A glutamate juts from a helix of the target, an Enterobacterales YdgH/BhsA/McbA-like domain-containing protein. Around it, the site takes in an aspartate, some hydrophobic side chains, a strand and a largely polar loop.

The target sequence is: MKTYTIATTLALLLSATSAFAASQIDARQAMDQQRIGAVRIQIPNGTLEQAVDALAQKTTQQGGNYFQITSIGSTGMGSNTTATAEIYK

The starting design, a 74-residue minibinder, is: HPPPPGSPGAKLSRADMLEFVDALGARYLPHNPKAAREFRAKMIRFYRRNARRKSAAEMVNEITTMAREHKAAQ

The predicted pose of the binder on its target:
Amino acid sequence: MKTYTIATTLALLLSATSAFAASQIDARQAMDQQRIGAVRIQIPNGTLEQAVDALAQKTTQQGGNYFQITSIGSTGMGSNTTATAEIYK
Amino acid sequence: HPPPPGSPGAKLSRADMLEFVDALGARYLPHNPKAAREFRAKMIRFYRRNARRKSAAEMVNEITTMAREHKAAQ
Repeated sequence: MKTYTIATTLALLLSATSAFAASQIDARQAMDQQRIGAVRIQIPNGTLEQAVDALAQKTTQQGGNYFQITSIGSTGMGSNTTATAEIYK
Repeated sequence: HPPPPGSPGAKLSRADMLEFVDALGARYLPHNPKAAREFRAKMIRFYRRNARRKSAAEMVNEITTMAREHKAAQ
């Protein structure tokens, strides 16, 4: 019975750490990772924070663990926000 | 032609930086207004030192990293 408790605790800890979204990295960190593709997002009336979140979500959806933002910007006046990233395993 | 918004050469405006910094403070420090004010002040100084030579993408990445570090230090 106690042996099962130890194994369950380890599995829960691993599951908790895997719940995080894909992580933003810089170009130097990306040199050590396996590139698997690129993503682009556009958010009408979006914020920079929403754009970064969308990049992270899209990276995860494509099986990536890391993304390196290559471009990001808002059109001023609170209009569209666009961003691109390279994604990595 | 000036670089279009969202291009690799685009810079981060002060207004966009403040909006982003305030959003990160609300996300990472929702019940710690002192830490959120300290983070905001740090980012204003960081922006003044770096915004002319760093792209918007570089600025957003580094501000996000510093938000996470600031939260972890609380």

The binder's first helix lies against target L48, E49, V52 and D53. Its third helix meets target Q24 and the strand from I69 to I72, while its opening loop reaches target S71 and T75. All structures here are predicted, and effects on binding are computed from them rather than measured. Each round alters the parent, meaning the best design so far.

What happens when the binder takes D16L/L24Y/A57Y? Binder D16 and L24 only graze target L48 and E49, respectively, while A57 rests on target I69, T70 and S71. Predicted affinity falls sharply, and the parent stays. The variant has no reliable placement on the target. Tyrosine may be too large for the alanine's space, but the three changes cannot be separated here.

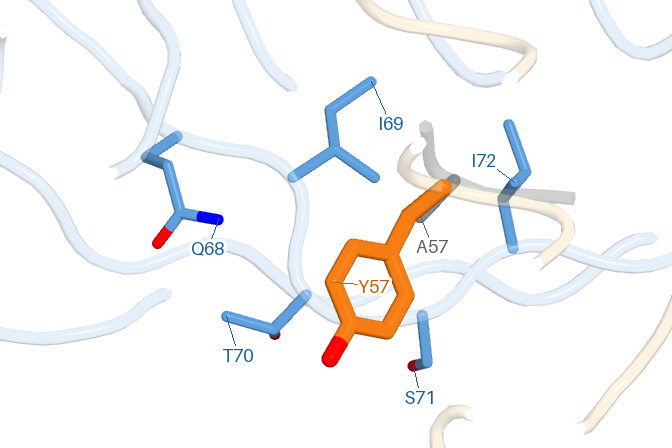
A57Y, with the variant laid onto the parent's pose, shows the old side chain in gray, the new in orange and target Q68 to I72 in blue. Each close-up shows one of several predicted models, with close polar atoms joined by dashes; only those that persist from model to model count as bonds in the text.

How does P5E fare, replacing a binder loop proline that leans on target T75? Computed binding is about the same, and the change is not kept. The glutamate forms a salt bridge with target R40, while binder P8 leaves target S71. The new charge pair may simply offset the lost packing.

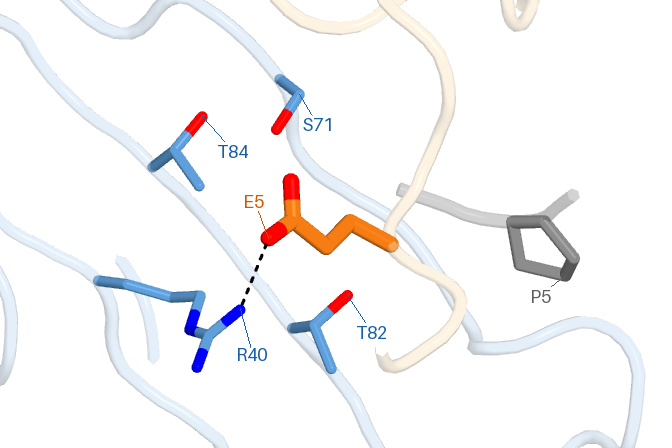
P5E is shown near target R40, S71, T82 and T84, with the old binder laid onto the new pose.

What does E19H do in the binder's first helix, where the glutamate just brushes target T47? It is predicted to be harmless, and the parent stands. Histidine finds no lasting partner, which suggests that this position contributes little with either side chain.

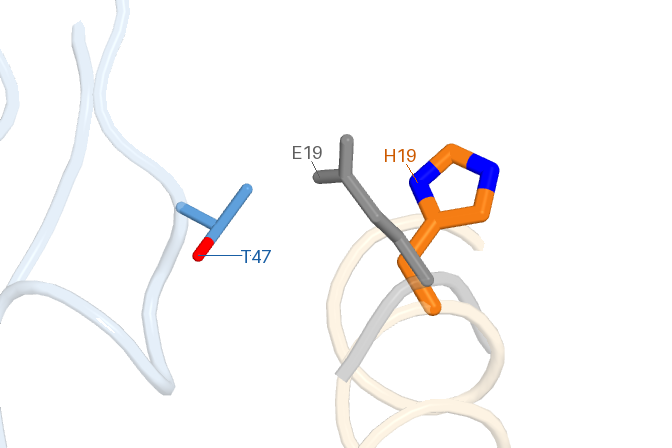
E19H appears beside target T47.

Does R27K matter, given that this first-helix arginine lies against target E49 and forms salt bridges with both E49 and D53? Predicted affinity rises, and the variant becomes the parent. Lysine keeps both salt bridges without the packing against E49. Its compact charged tip may fit the acidic pair better, though the contacts alone do not explain the gain.

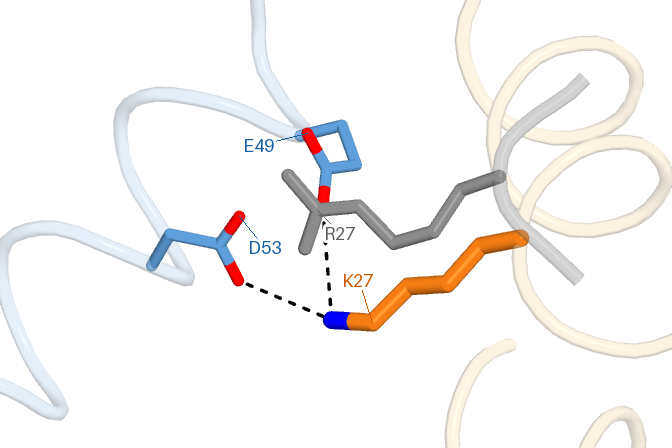
R27K faces target E49 and D53.

What follows from F20N, at a first-helix phenylalanine that covers target L48, E49 and V52? The variant is predicted to bind more weakly and is set aside. Asparagine retains only L48. Binder L24 and K27 now press on target E49 in place of binder A23, and binder N61 loses its packing and hydrogen bond with target I69. A small polar amide is probably a poor cover for this hydrophobic patch.

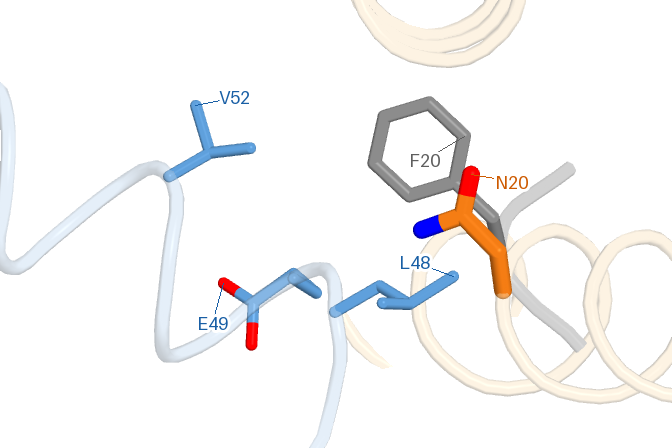
F20N is drawn with target L48, E49 and V52.

How does the binder respond to L24V/A57L/R68V? Its L24 skims target E49, A57 sits on target I69 to S71, and R68 in the third helix hydrogen-bonds to the backbone and side chain of target Q24. Computed binding goes down, so none is kept.

V24 still skims E49, L57 contacts target I69, T70 and I72, and V68 lets go of Q24. Binder G6 and N61 lose hydrogen bonds to target S71 and I69, and binder F20 leaves target V52. Leucine may wedge the surfaces apart, although the missing arginine could also account for the decline.

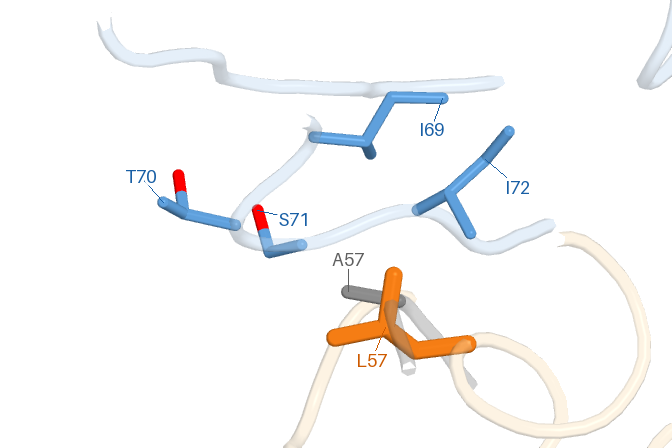
A57L lies beside target I69, T70, S71 and I72.

What is the effect of P8Y, where the binder's loop proline touches target S71? Predicted affinity holds roughly level, and the parent is retained. Tyrosine makes no stable contact and binder G6 loses its hydrogen bond to S71, while binder T65 gains one to target Q24. These loop contacts seem either minor or readily compensated.

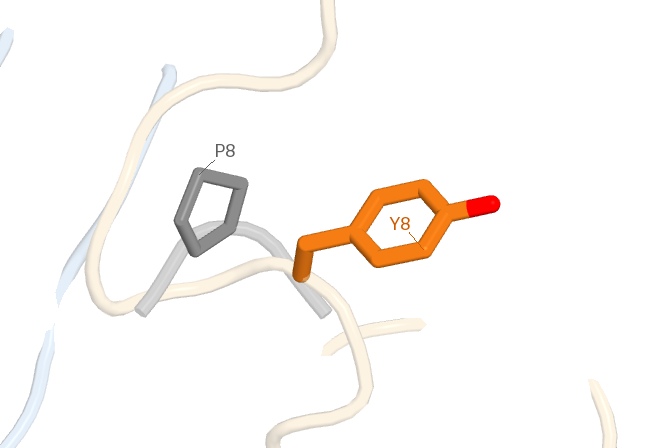
P8Y is shown with the old binder laid onto the new pose and no target residue near enough to draw.

Where does P8W/A57Q/V60I lead? All three binder positions face the target strand: P8 meets S71, A57 meets I69 to S71, and V60 meets I72. The combination is predicted to weaken binding greatly and is dropped. No dependable complex emerges. Since position 8 tolerates tyrosine, crowding at 57 or 60 is the likelier cause, but neither is tested alone here.

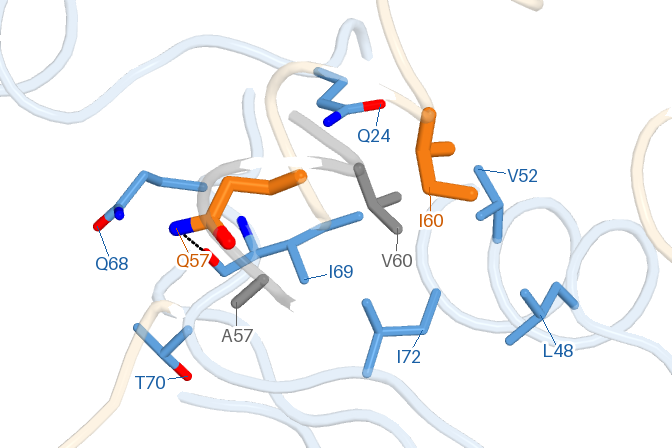
A57Q/V60I is drawn among target Q24, L48, V52, Q68, I69, T70 and I72.

And what of V60W by itself, at the third-helix valine resting on target I72? Computed binding drops steeply, so valine stays. With no trustworthy pose, there are no new contacts to read. The likely inference is that a snug space suited to valine cannot hold tryptophan's double ring.

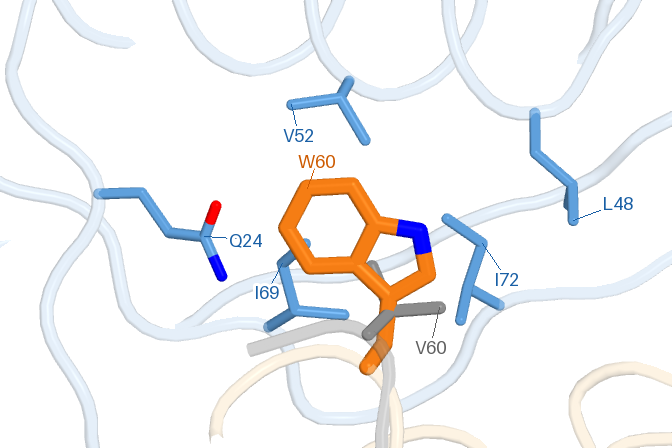
V60W appears with target Q24, L48, V52, I69 and I72.

What comes of R68W, which replaces the binder arginine hydrogen-bonded to target Q24? The change is predicted to be harmful and is not carried forward. Tryptophan makes no consistent contact with the target. Arginine's reach and hydrogen-bond donors probably suit this polar loop, and their loss may also have contributed in the round containing R68V.

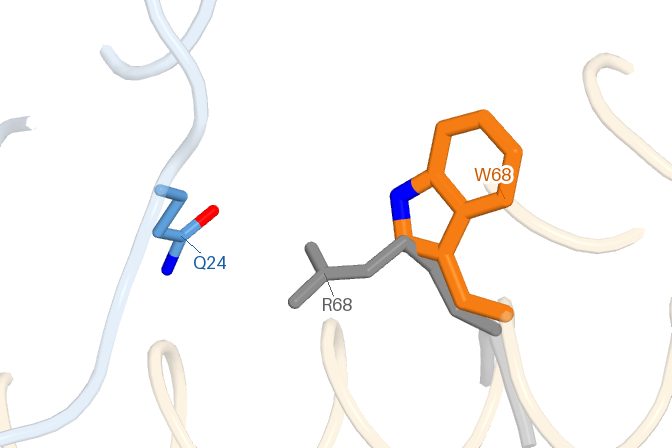
R68W is shown with target Q24.

How does A23L/K27R/A57M compare with the parent? Binder A23 touches target E49, K27 pairs with target E49 and D53, and A57 lies on the target strand. Predicted affinity falls a long way, leaving the parent in place. The binder cannot be positioned with confidence. Restoring arginine undoes an earlier gain, and extra bulk at 23 or 57 plausibly adds to the cost.

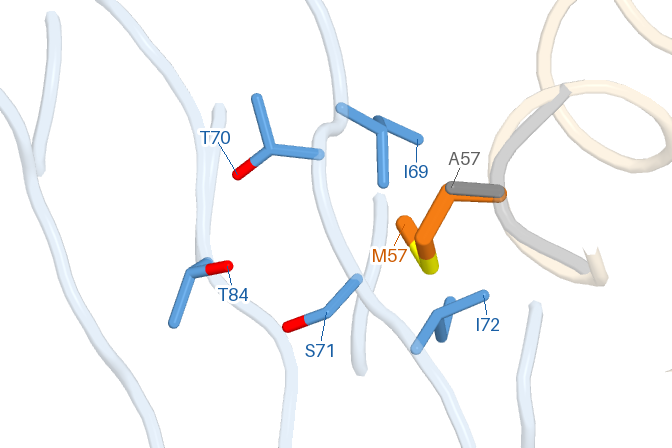
A57M is shown near target I69 to I72 and T84, with the variant laid onto the parent's pose.

What about P8A/A23F/K27M, where binder P8 contacts target S71, A23 contacts target E49, and K27 bridges target E49 and D53? This variant is predicted to bind far more weakly and is discarded.

A8 only brushes target T70 and S71, F23 lies on E49, and M27 loses both salt bridges. Binder F20 leaves E49, binder E19 comes up against that like charge, and binder T65 gains a hydrogen bond to target D26. Lost attraction and added repulsion offer a reasonable explanation, though no single change can be blamed.

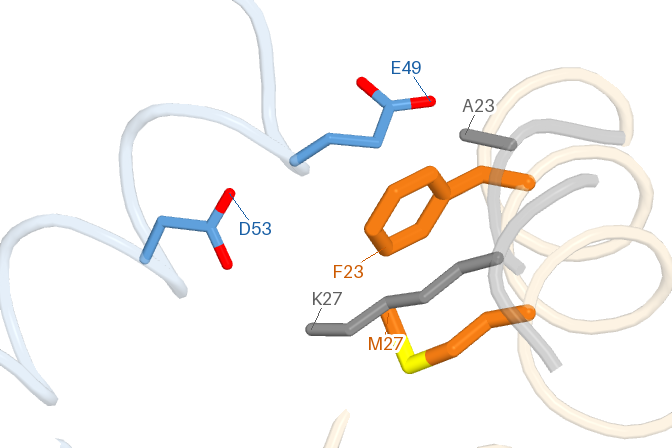
A23F/K27M faces target E49 and D53.

Does anything shift with T64V, at a third-helix threonine lying against target Q24? Computed binding goes up, and V64 joins K27 in the parent. Valine touches the same glutamine, so the contacts give no clear reason. Exchanging a hydroxyl for a methyl group preserves the shape and may make the side chain easier to bury.

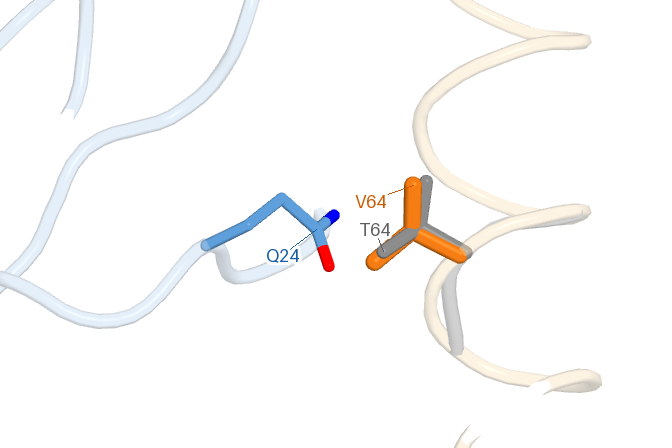
T64V sits next to target Q24.

How does F20L play out, replacing the binder ring that spans target L48, E49 and V52? Predicted affinity is essentially unchanged, and phenylalanine is retained. Leucine holds L48 and E49, while binder V64 picks up V52. Binder E19 also settles against target T47, and binder T65 hydrogen-bonds to target Q24. Set beside F20N, this suggests that hydrophobic character matters more here than aromaticity.

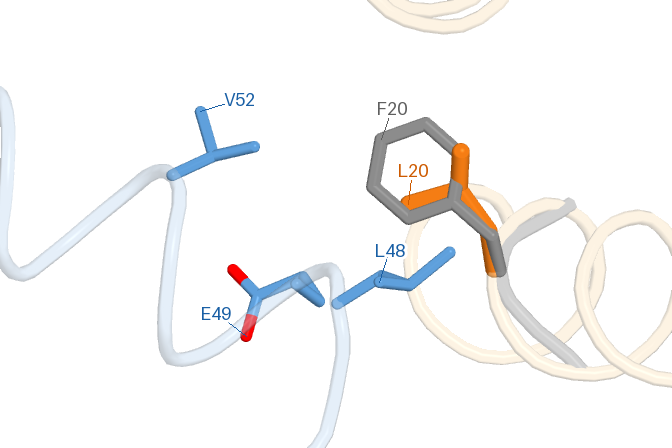
F20L appears with target L48, E49 and V52.

What results from G6D, at the binder loop glycine whose backbone hydrogen-bonds to target S71? The change is predicted to be neutral and is left behind. The backbone bond survives, aspartate adds a hydrogen bond to target T82, and binder T65 adds one to target Q24. Such bonds may do little more than replace those made with water.

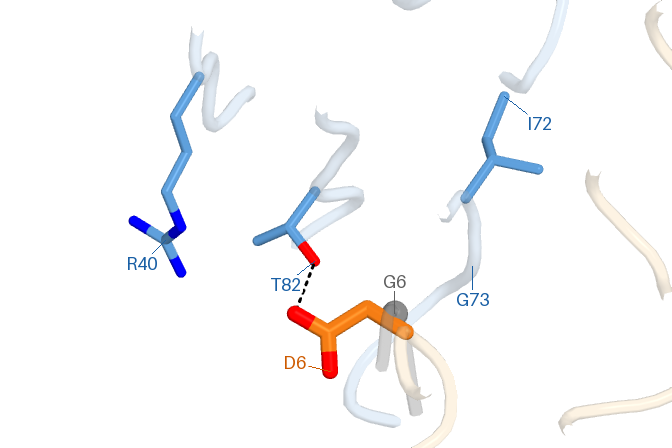
G6D is drawn with target R40, I72, G73 and T82.

What does D16L do alone, where the binder's first-helix aspartate now grazes target L48 and S74? Computed binding hardly moves, and the parent remains. Leucine makes only glancing contact with L48, probably burying too little to matter, and binder T65 again bonds to target Q24. Although the parent differs, this points to L24Y or A57Y as the trouble in the first round.

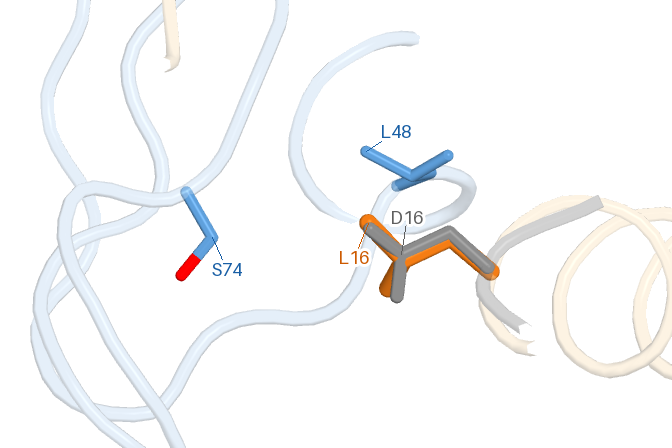
D16L is shown near target L48 and S74.

Is there a difference with A23S, at the binder alanine resting on target E49? The variant is predicted to bind about as tightly as the parent, which keeps its place. Serine makes the same contact, apparently because it is small enough to fit much as alanine does.

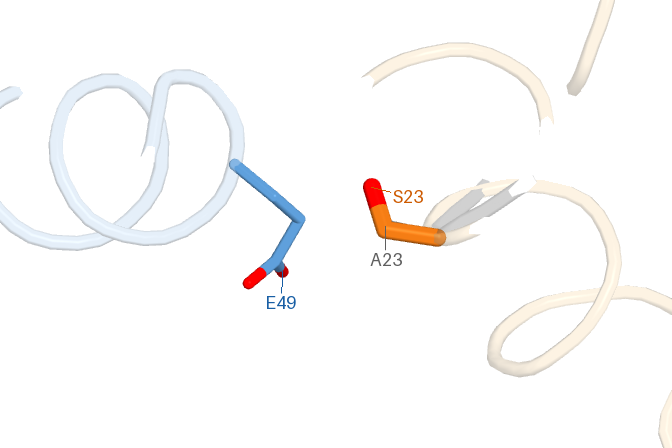
A23S lies beside target E49.

How does F46Y/V64T/T65V turn out? Binder F46, in the second helix, has no regular target contact, V64 rests on target Q24, and T65 lightly touches target Q24 and Q29. Together the changes are predicted to strengthen binding, and all are kept.

Y46 still has no stable target contact. T64 both touches and hydrogen-bonds to Q24, and V65 nestles against target I25, D26 and Q29. Binder N61 gains contact with target Q68 but gives up its backbone hydrogen bond to Q24. The new packing at 65 is a plausible source of the gain, especially as valine earlier outperformed threonine at 64, but no variant isolates it.

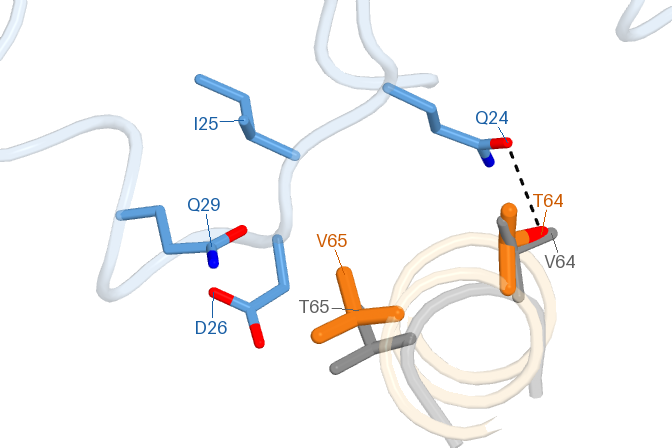
V64T/T65V is drawn with target Q24, I25, D26 and Q29.

That variant is the best overall. It differs from the start by R27K/F46Y/T65V, has a confidently modelled interface and is predicted to bind far more tightly.

Its sequence is: HPPPPGSPGAKLSRADMLEFVDALGAKYLPHNPKAAREFRAKMIRYYRRNARRKSAAEMVNEITVMAREHKAAQ

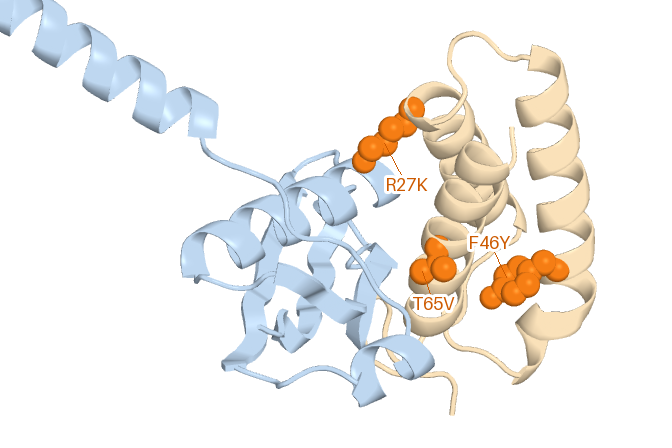
The whole final complex shows the target in pale blue and the binder in pale orange, with side chains that differ from the start as orange spheres.

Against the target helix, the predictions favor a positive charge at binder position 27, with lysine ahead of arginine, to pair with target E49 and D53. Binder position 20 calls for a hydrophobic side chain, phenylalanine or leucine, over the patch around target L48, and either alanine or serine serves at binder 23.

Against the target strand, they favor keeping binder A57 and V60 small. Every variant enlarged at either position is predicted to bind more weakly, although only V60W is tested alone. Around the target's Q24 loop, the favored design combines hydrogen bonds from binder N61, T64 and R68 with compact hydrophobic packing from V65.

Binder positions 5, 6, 8, 16 and 19 tolerate the single changes tried, with no predicted gain. The predictions argue against bulk facing the strand, a small polar residue at binder 20, and removal of the charged side chains at binder 27 and 68.